Designing a minibinder against OsmC

The target is the osmotically inducible protein OsmC from Gracilibacillus, possibly a single domain of it.

Target sequence: MAEIKMVWNGNTKGNGKIQGENLKTDIAIPQSLGGSGEGTDPKELLLASAATCYATTLVYMLETKDLPVIEFTMKSKANVSREDGIQIIHQPHIVLTSEATEKQSQAADRAFISADKSCAVGNILKKADAQITIEGKVTVK

Starting minibinder: GKFRNRLRGLLDFLNFIKAQYEAFGMKDSAKAALEYAEDEFADTMEEIAEDKEEHPLDDEEKELIKQIREKIAELKKLLQ

Modelled complex:
């Protein structure tokens, strides 16, 4: 069972801290909502959860193919509005060694889509009408 | 041998599928993941058959295949 403890100091312009077994961070109300902005917020934490689930799923899938991966990085972005709901973009980038074949590069490209289908947190968000877009890139050295 | 890393990766992924399903209860996500794992396993087994003369399986690889089959069967039951 996962647990988060929270302490908040002050009013809406104050700040707080959250702590779990592996998570420790400052929280605050964003400046756009009149807060201090001196901490993370629900949108960023939601994005981090989605990004972590996607990245973890993708890492497992790449291991099933034993691809010659040098590096995996990813940028994720979120926009949350009343009109458009939750929109998330994951931009994974996989760098393969120069020995990688075209088939291996194509396998990495397909894994981007497979990971999205299999990502539990992503699919929870899709049930809430979130749109999740994958913009993957494979580079061969 | 030649297939050890792929077989270990498959078994690890199957264990991950089970853990994620137990955590989130997203049956469709787990089924999609299992389908992916089954396809990768089938592809690996085809390559093993094609390469058996040049790259015969070692004892570790044989044991991994057995565990993969058992885990797939377990997940199929769990996700019915």
């Amino acid at each position: 069972m996962a647990e988060i403890k929270m302490v908040w100091n002050g009013n809406t312009k104050g700040n707080g801290k959250i702590q779990g077994e592996n998570l420790k961070t400052d929280i605050a109300i964003p400046q756009s909502l009149g807060g201090s902005g001196e901490g993370t917020d629900p949108k960023e934490l939601l994005l981090a959860s989605a990004a972590t689930c996607y990245a973890t799923t993708l890492v497992y899938m790449l291991e099933t193919k034993d691809l010659p991966v040098i590096e995996f990085t990813m940028k994720s972005k979120a926009n949350v509005s009343r009109e458009d709901g939750i929109q998330i973009i994951h931009q994974p980038h996989i760098v393969l060694t120069s020995e990688a074949t075209e088939k291996q590069s194509q396998a990495a490209d397909r894994a981007f889509i497979s990971a999205d289908k299999s990502c539990a947190v992503g699919n929870i968000l899709k049930k809430a009408d979130a749109q999740i877009t994958i913009e993957g890139k494979v580079t061969v050295k | 041998g030649k297939f050890r890393n792929r077989l270990r990766g498959l078994l690890d992924f199957l264990n991950f599928i089970k853990a994620q399903y137990e955590a989130f209860g997203m049956k469709d996500s787990a089924k999609a993941a299992l389908e992916y794992a089954e396809d990768e396993f089938a592809d690996t087994m085809e390559e093993i058959a094609e390469d058996k003369e040049e790259h015969p399986l070692d004892d570790e690889e044989k044991e991994l295949i057995k565990q993969i089959r058992e885990k797939i069967a377990e997940l199929k039951k769990l996700l019915q």

All structures and binding effects here are computed, and however plausible they seem, none has been measured.

The first step changes the binder's Gly9→Asn and Met26→Phe. Gly9, in helix 1, grazes the target's Glu63 and Thr64, while the loop residue Met26 rests against target Ala120, Asn123, Ile124 and Lys127. The result is a large predicted loss against the parent, the best design so far. No reliable bound structure emerges, and either larger side chain could be responsible.

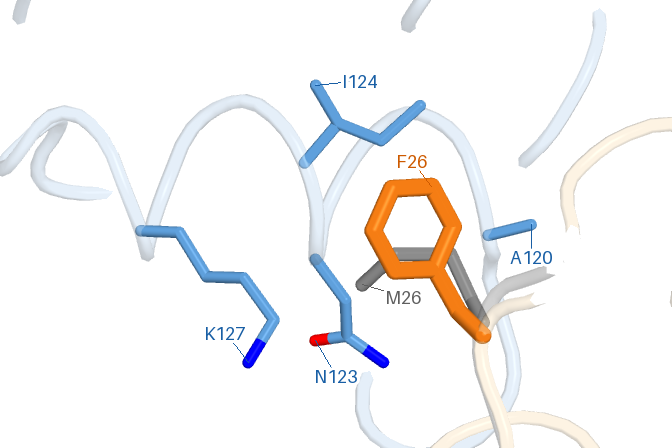
Binder Met26→Phe near target Ala120, Asn123, Ile124 and Lys127, with the old side chain gray, the new one orange and the target blue. Throughout, dashed lines are the polar contacts of just the one model drawn; a bond that most other predictions lack is treated as absent in the text.

Step 2 combines Asn5→Arg, Arg6→Trp, Gln20→Trp and Ser29→Asn. The first two positions contact target Asp66, Gln20 brushes target Cys53 and Ala120, and Ser29 hydrogen-bonds to target Asn123. This variant is far inferior by the score. Its placement is uncertain, leaving the cause open.

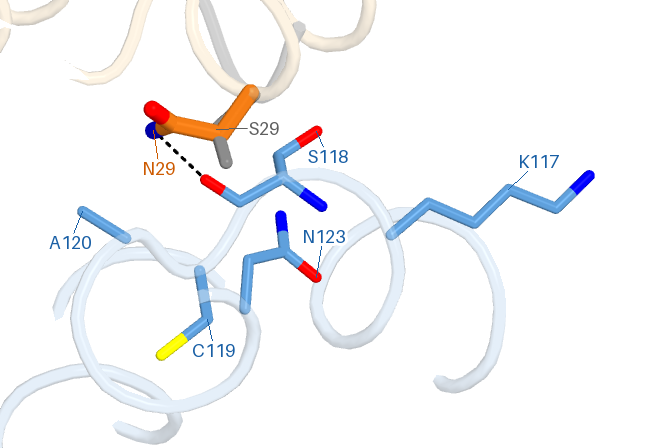
Ser29→Asn near target Ser118, Ala120 and Asn123.

Step 3 tries Leu10→Phe, Phe16→Leu, Tyr36→His and Glu40→Phe. In helix 1, Leu10 touches target Thr64, and Phe16 covers target Thr56, Thr57 and Tyr60. In helix 2, Tyr36 lies against target Met61, Thr64, Lys65 and Ser114, and Glu40 forms a salt bridge with that lysine. Predicted binding is greatly reduced. The model finds no convincing arrangement, perhaps because so many contacts are disturbed together.

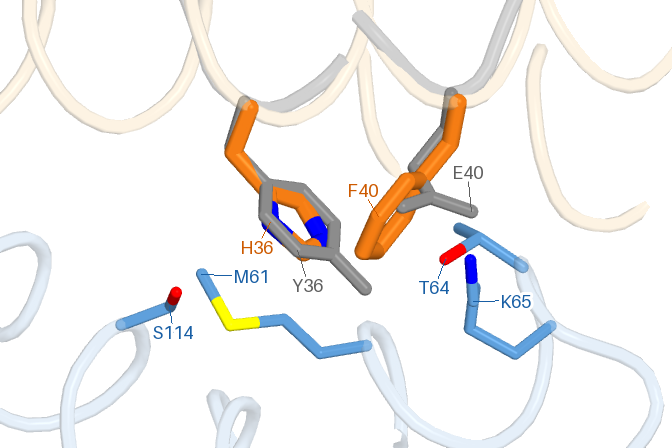
Tyr36→His and Glu40→Phe near target Met61, Thr64, Lys65 and Ser114.

Step 4 pairs Gly9→Ser, beside target Glu63 and Thr64, with Met26→Trp, at the patch around target Ile124. A much weaker binder is expected. Again there is no dependable structure, and the two positions' effects cannot be separated.

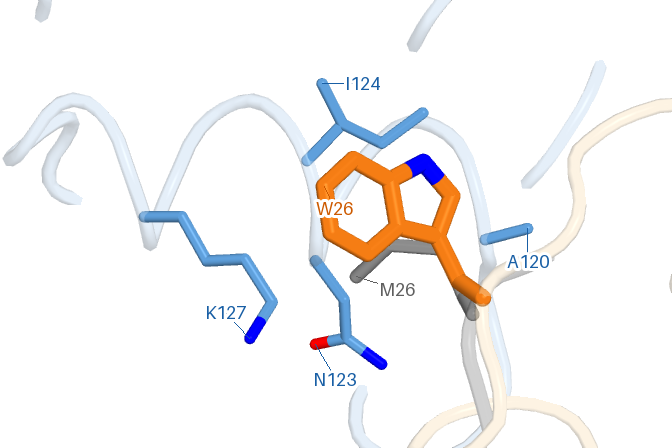
Met26→Trp near target Ala120, Asn123, Ile124 and Lys127.

Step 5 makes Met26→Glu at that patch and Ala32→Leu in helix 2, where alanine only skims target Lys117 and Ser118. This is a predicted gain, and the variant becomes the parent. Glu26 still packs against target Ala120 and Ile124, and both it and binder Asp28 now form salt bridges with target Lys127. Leu32 reaches target Lys117. Charge pairing and added packing could both contribute.

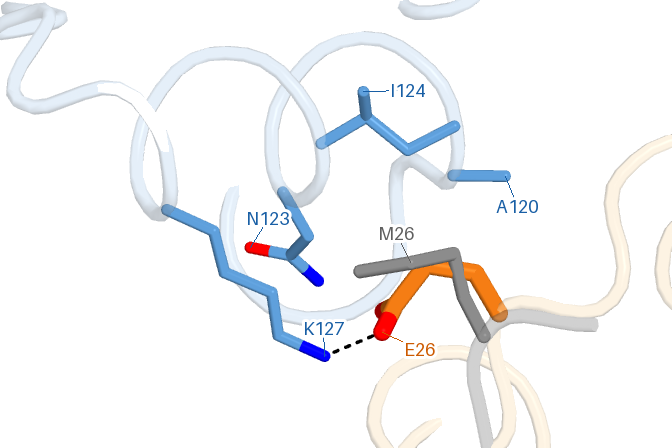
Met26→Glu near target Ala120, Asn123, Ile124 and Lys127.

Step 6 tests Tyr36→Phe and Lys62→Arg. Tyr36 hydrogen-bonds to the target's Thr64 and Met61 backbone, while Lys62, in helix 3, has no lasting target contact. Predicted binding is essentially unchanged, and the parent stays. Phe36 loses the hydrogen bonds but keeps all the packing, suggesting that the hydroxyl is dispensable.

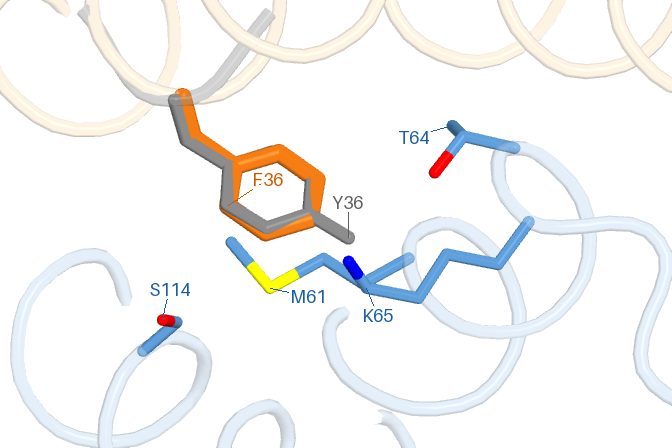
Tyr36→Phe near target Met61, Thr64, Lys65 and Ser114.

Step 7 joins Tyr36→Phe with Leu32→His, Ala33→Thr and Glu40→Val. Leu32 touches target Lys117, Ala33's backbone hydrogen-bonds to target Ser118, and Glu40 pairs with target Lys65. A large predicted loss follows. Val40 cannot form the salt bridge, and binder Asn5, Leu10 and Asp12 lose their contacts. Since Phe36 was tolerated before, the other changes are likelier causes.

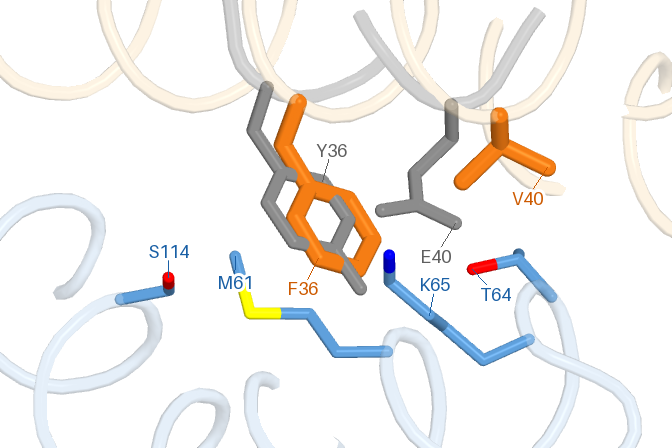
Tyr36→Phe and Glu40→Val near target Met61, Thr64, Lys65 and Ser114.

Step 8 introduces Gly9→Tyr, near target Glu63 and Thr64, and Tyr36→Val, where the ring spans target Met61, Thr64, Lys65 and Ser114. By the score, it is far inferior. Val36 reaches only Met61, Tyr9 meets target Glu63, and the same helix 1 contacts vanish. Valine is probably too short, and Tyr9 may displace its helix.

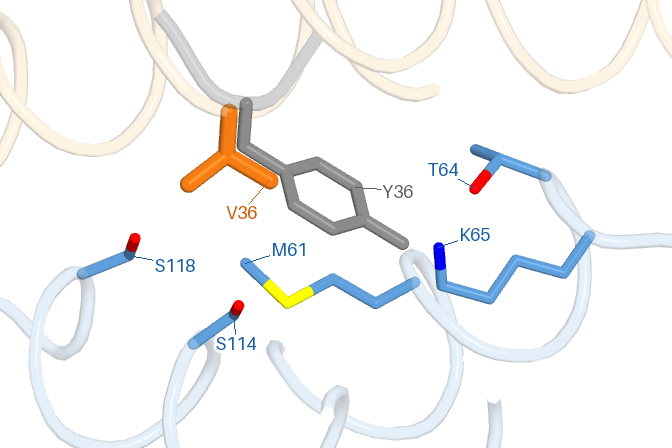
Tyr36→Val near target Met61, Thr64, Lys65 and Ser114.

Step 9 revisits Tyr36→Phe and Lys62→Arg, adding Asp12→Asn and Leu32→Phe. Asp12 touches target Tyr60 and sits near the like-charged target Glu63, while Leu32 lies on target Lys117. The variant is expected to be a stronger binder, and all four changes carry forward. Asn12 and Phe32 keep those packing partners, and binder Glu26 replaces Ser29 in hydrogen-bonding to target Asn123. The repeated pair was neutral earlier, so the benefit plausibly comes from relieved repulsion at 12, a broader surface at 32, or both.

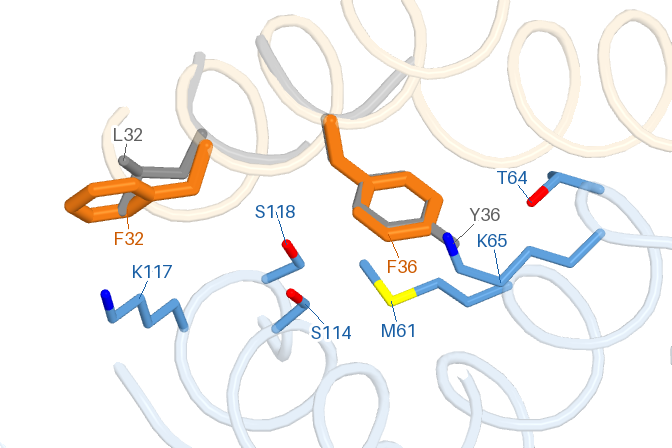
Tyr36→Phe and Leu32→Phe near target Met61, Thr64, Lys65 and Lys117.

Step 10 makes Asn12→Met, Gln20→Asn, Phe32→Thr and Ala33→Tyr. Asn12 touches target Tyr60 and Phe32 target Lys117, while Gln20 and Ala33 now both hydrogen-bond to target Ser118. Predicted binding is sharply reduced. The shorter Asn20 loses its bond. Tyr33 reaches target Thr57, and binder Phe16 loses both Thr57 and neighbouring Thr56, so the new ring may be crowding out existing packing.

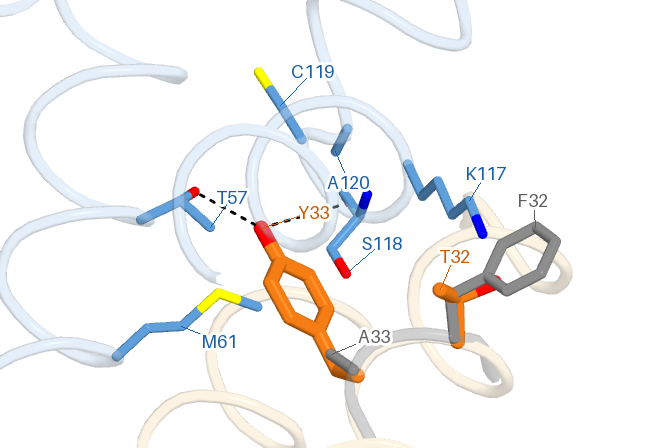
Ala33→Tyr and Phe32→Thr near target Thr57, Lys117 and Ser118.

Step 11 brings Leu10→Ile, Phe13→Leu, Phe32→His and Lys52→Pro. Leu10 touches target Thr64, Phe13 spans target Tyr60, Met61 and Thr64, Phe32 meets target Lys117, and Lys52 is off the interface. The score is about level, so the parent remains. Leu13 gives up Tyr60, but Ile10 and His32 keep their partners. A new hydrogen bond from binder Asn12 to target Glu63 may help compensate.

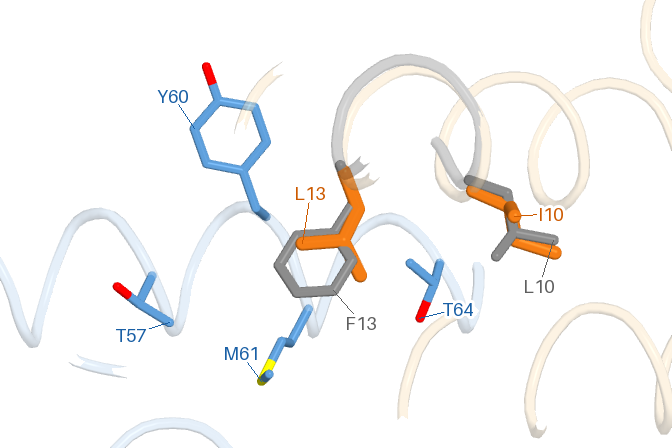
Phe13→Leu and Leu10→Ile near target Tyr60, Met61 and Thr64.

Step 12 changes Lys31→Arg and Asp39→Gly, helix 2 residues without steady target partners. There is no clear predicted gain or loss, and neither is kept. The replacements find no partners either, though binder Leu10 slips off target Thr64.

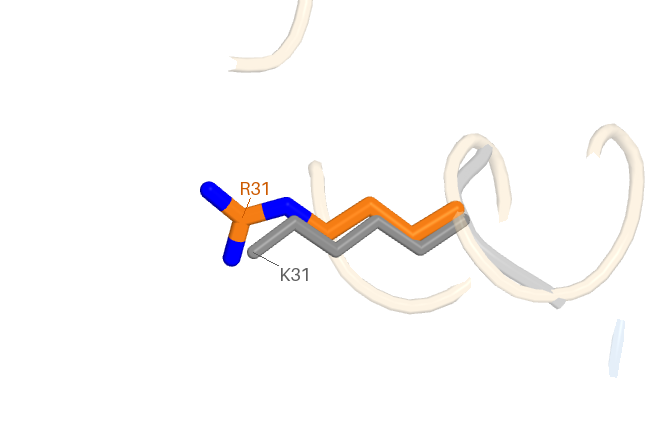
Lys31→Arg, with no target residue close enough to draw.

Step 13 tries Phe13→Tyr and Phe24→Met. Phe13 covers target Tyr60, Met61 and Thr64, and Phe24 covers target Ala120, Val121 and Ile124. The variant is expected to be a far weaker binder. Tyr13 keeps its neighbours, but Met24 misses Ile124, binder Phe16 leaves target Thr57, and Ala33 loses its hydrogen bond. Poorer filling at 24 or an awkward hydroxyl at 13 could explain this.

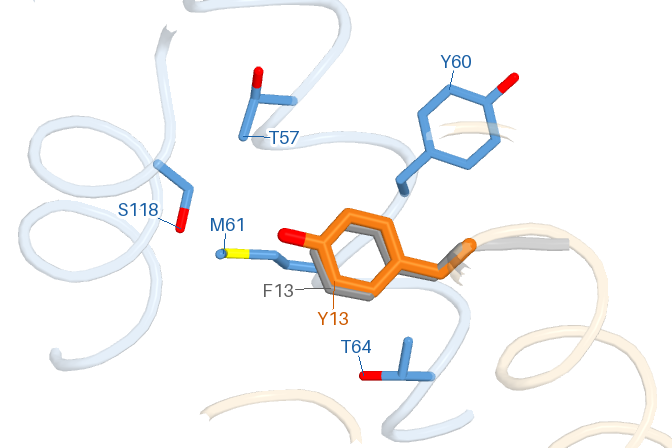
Phe13→Tyr near target Thr57, Tyr60, Met61 and Thr64.

Step 14 pairs Leu10→Ile, against target Thr64, with Lys66→Arg, away from the interface in helix 3. Predicted binding is about the same, and the parent stands. Ile10 preserves the contact, so either aliphatic shape seems adequate.

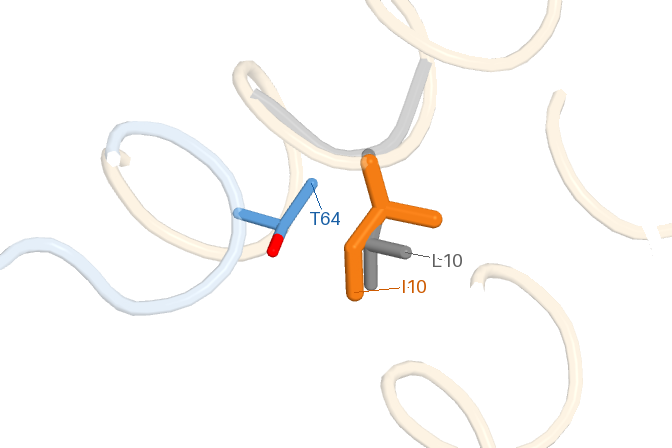
Leu10→Ile beside target Thr64.

Step 15 combines Gln20→Leu, Asp28→Trp, Ser29→Phe and Ala33→His. Asp28 pairs with target Lys127, and the others cluster around target Ser118. The predicted loss is large. No trustworthy complex is obtained, possibly because polar interactions disappear while three bulky rings arrive.

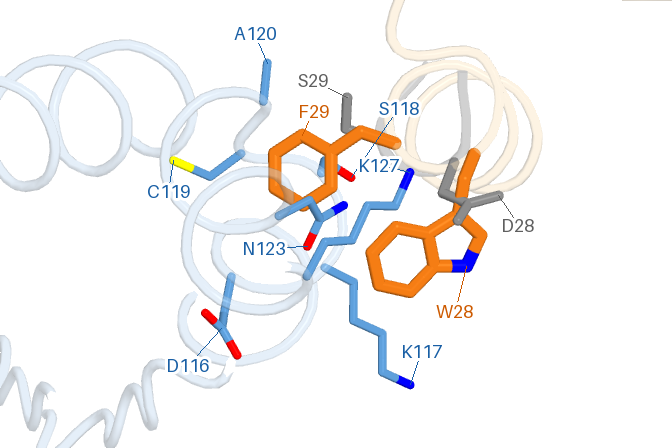
Ser29→Phe and Asp28→Trp, laid onto the parent's pose, near target Ser118, Ala120, Asn123 and Lys127.

Step 16 tests Lys52→Pro and Glu70→Ala, neither residue having a regular target contact. The variant scores much like the parent, which is retained. Both positions stay off the interface, which probably explains the indifference.

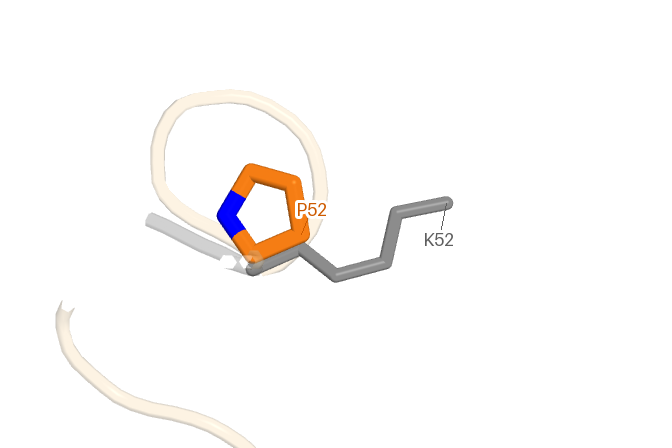
Lys52→Pro, with no target residue within drawing range.

Step 17 makes Asn15→Asp, Glu26→Phe, Phe36→Tyr and Arg69→Lys. Glu26 bonds to target Asn123 and Lys127, Phe36 packs around target Met61, and the other two lack steady partners. Predicted binding is strongly reduced. Tyr36 regains its hydrogen bonds, but Phe26 touches only target Ile124, and both salt bridges to Lys127 disappear. Position 26 is the main suspect, since tyrosine and phenylalanine performed alike at 36.

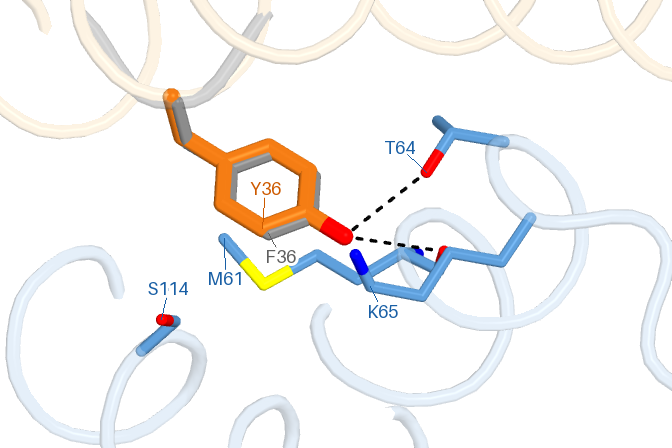
Phe36→Tyr near target Met61, Thr64, Lys65 and Ser114.

Step 18 changes Lys18→Glu and Asp51→Leu, both outside the contact surface. Predicted binding is effectively unchanged, and neither is adopted. The new side chains also stay clear of the target, so their altered charge apparently matters little.

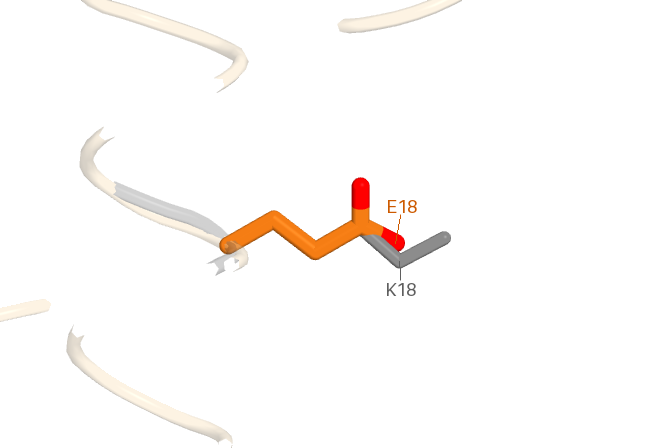
Lys18→Glu, with no target residue near enough to show.

Step 19 tries Asn5→Gln, Leu10→Phe, Ala33→Val and Glu40→Gly. The old residues contact target Asp66, Thr64, Ser118 and Lys65, respectively. This design is markedly inferior by the score. Phe10 keeps its contact, but Gln5 and Gly40 lose theirs, and Val33 packs against Ser118 without the backbone hydrogen bond. Losing that bond and the salt bridge may matter, and glycine may also loosen helix 2.

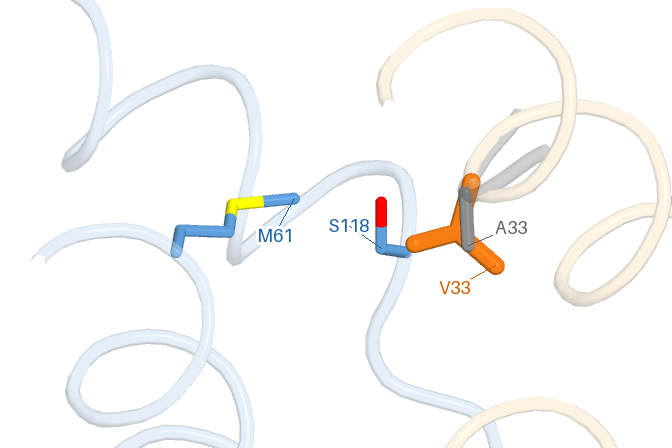
Ala33→Val near target Met61 and Ser118.

The best design overall comes from step 9. It carries Asp12→Asn, Met26→Glu, Ala32→Phe, Tyr36→Phe and Lys62→Arg, has a confidently modelled interface, and is expected to be a much stronger binder than the starting design.

Final minibinder: GKFRNRLRGLLNFLNFIKAQYEAFGEKDSAKFALEFAEDEFADTMEEIAEDKEEHPLDDEERELIKQIREKIAELKKLLQ

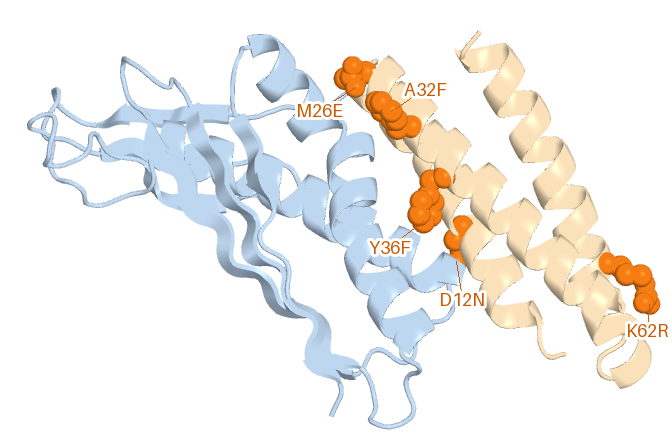
The whole final complex, with the target pale blue, the binder pale orange and side chains that differ from the start as orange spheres.

Against this target, the predictions favor hydrophobic packing flanked by complementary charges. Binder Phe13, Phe16 and Phe36 cover the target helix from Thr56 to Lys65, while Phe24 covers target Ala120, Val121 and Ile124. Position 36 appears to need a large ring, with the hydroxyl optional. Leucine at 13, isoleucine at 10 and histidine at 32 are tolerated together. Acidic binder residues are favored at 26 and 28, facing target Lys127, and at 40, facing target Lys65. Neutral Asn12 suits the neighbourhood of target Glu63, and Gln20 has the reach to bond to target Ser118.

The predictions disfavor aromatic residues at binder position 26, removal of the salt bridges, and enlargement of Gly9, Ser29 or Ala33, although each of these was tried only alongside other changes. Changes confined to positions away from the interface offer no clear predicted benefit.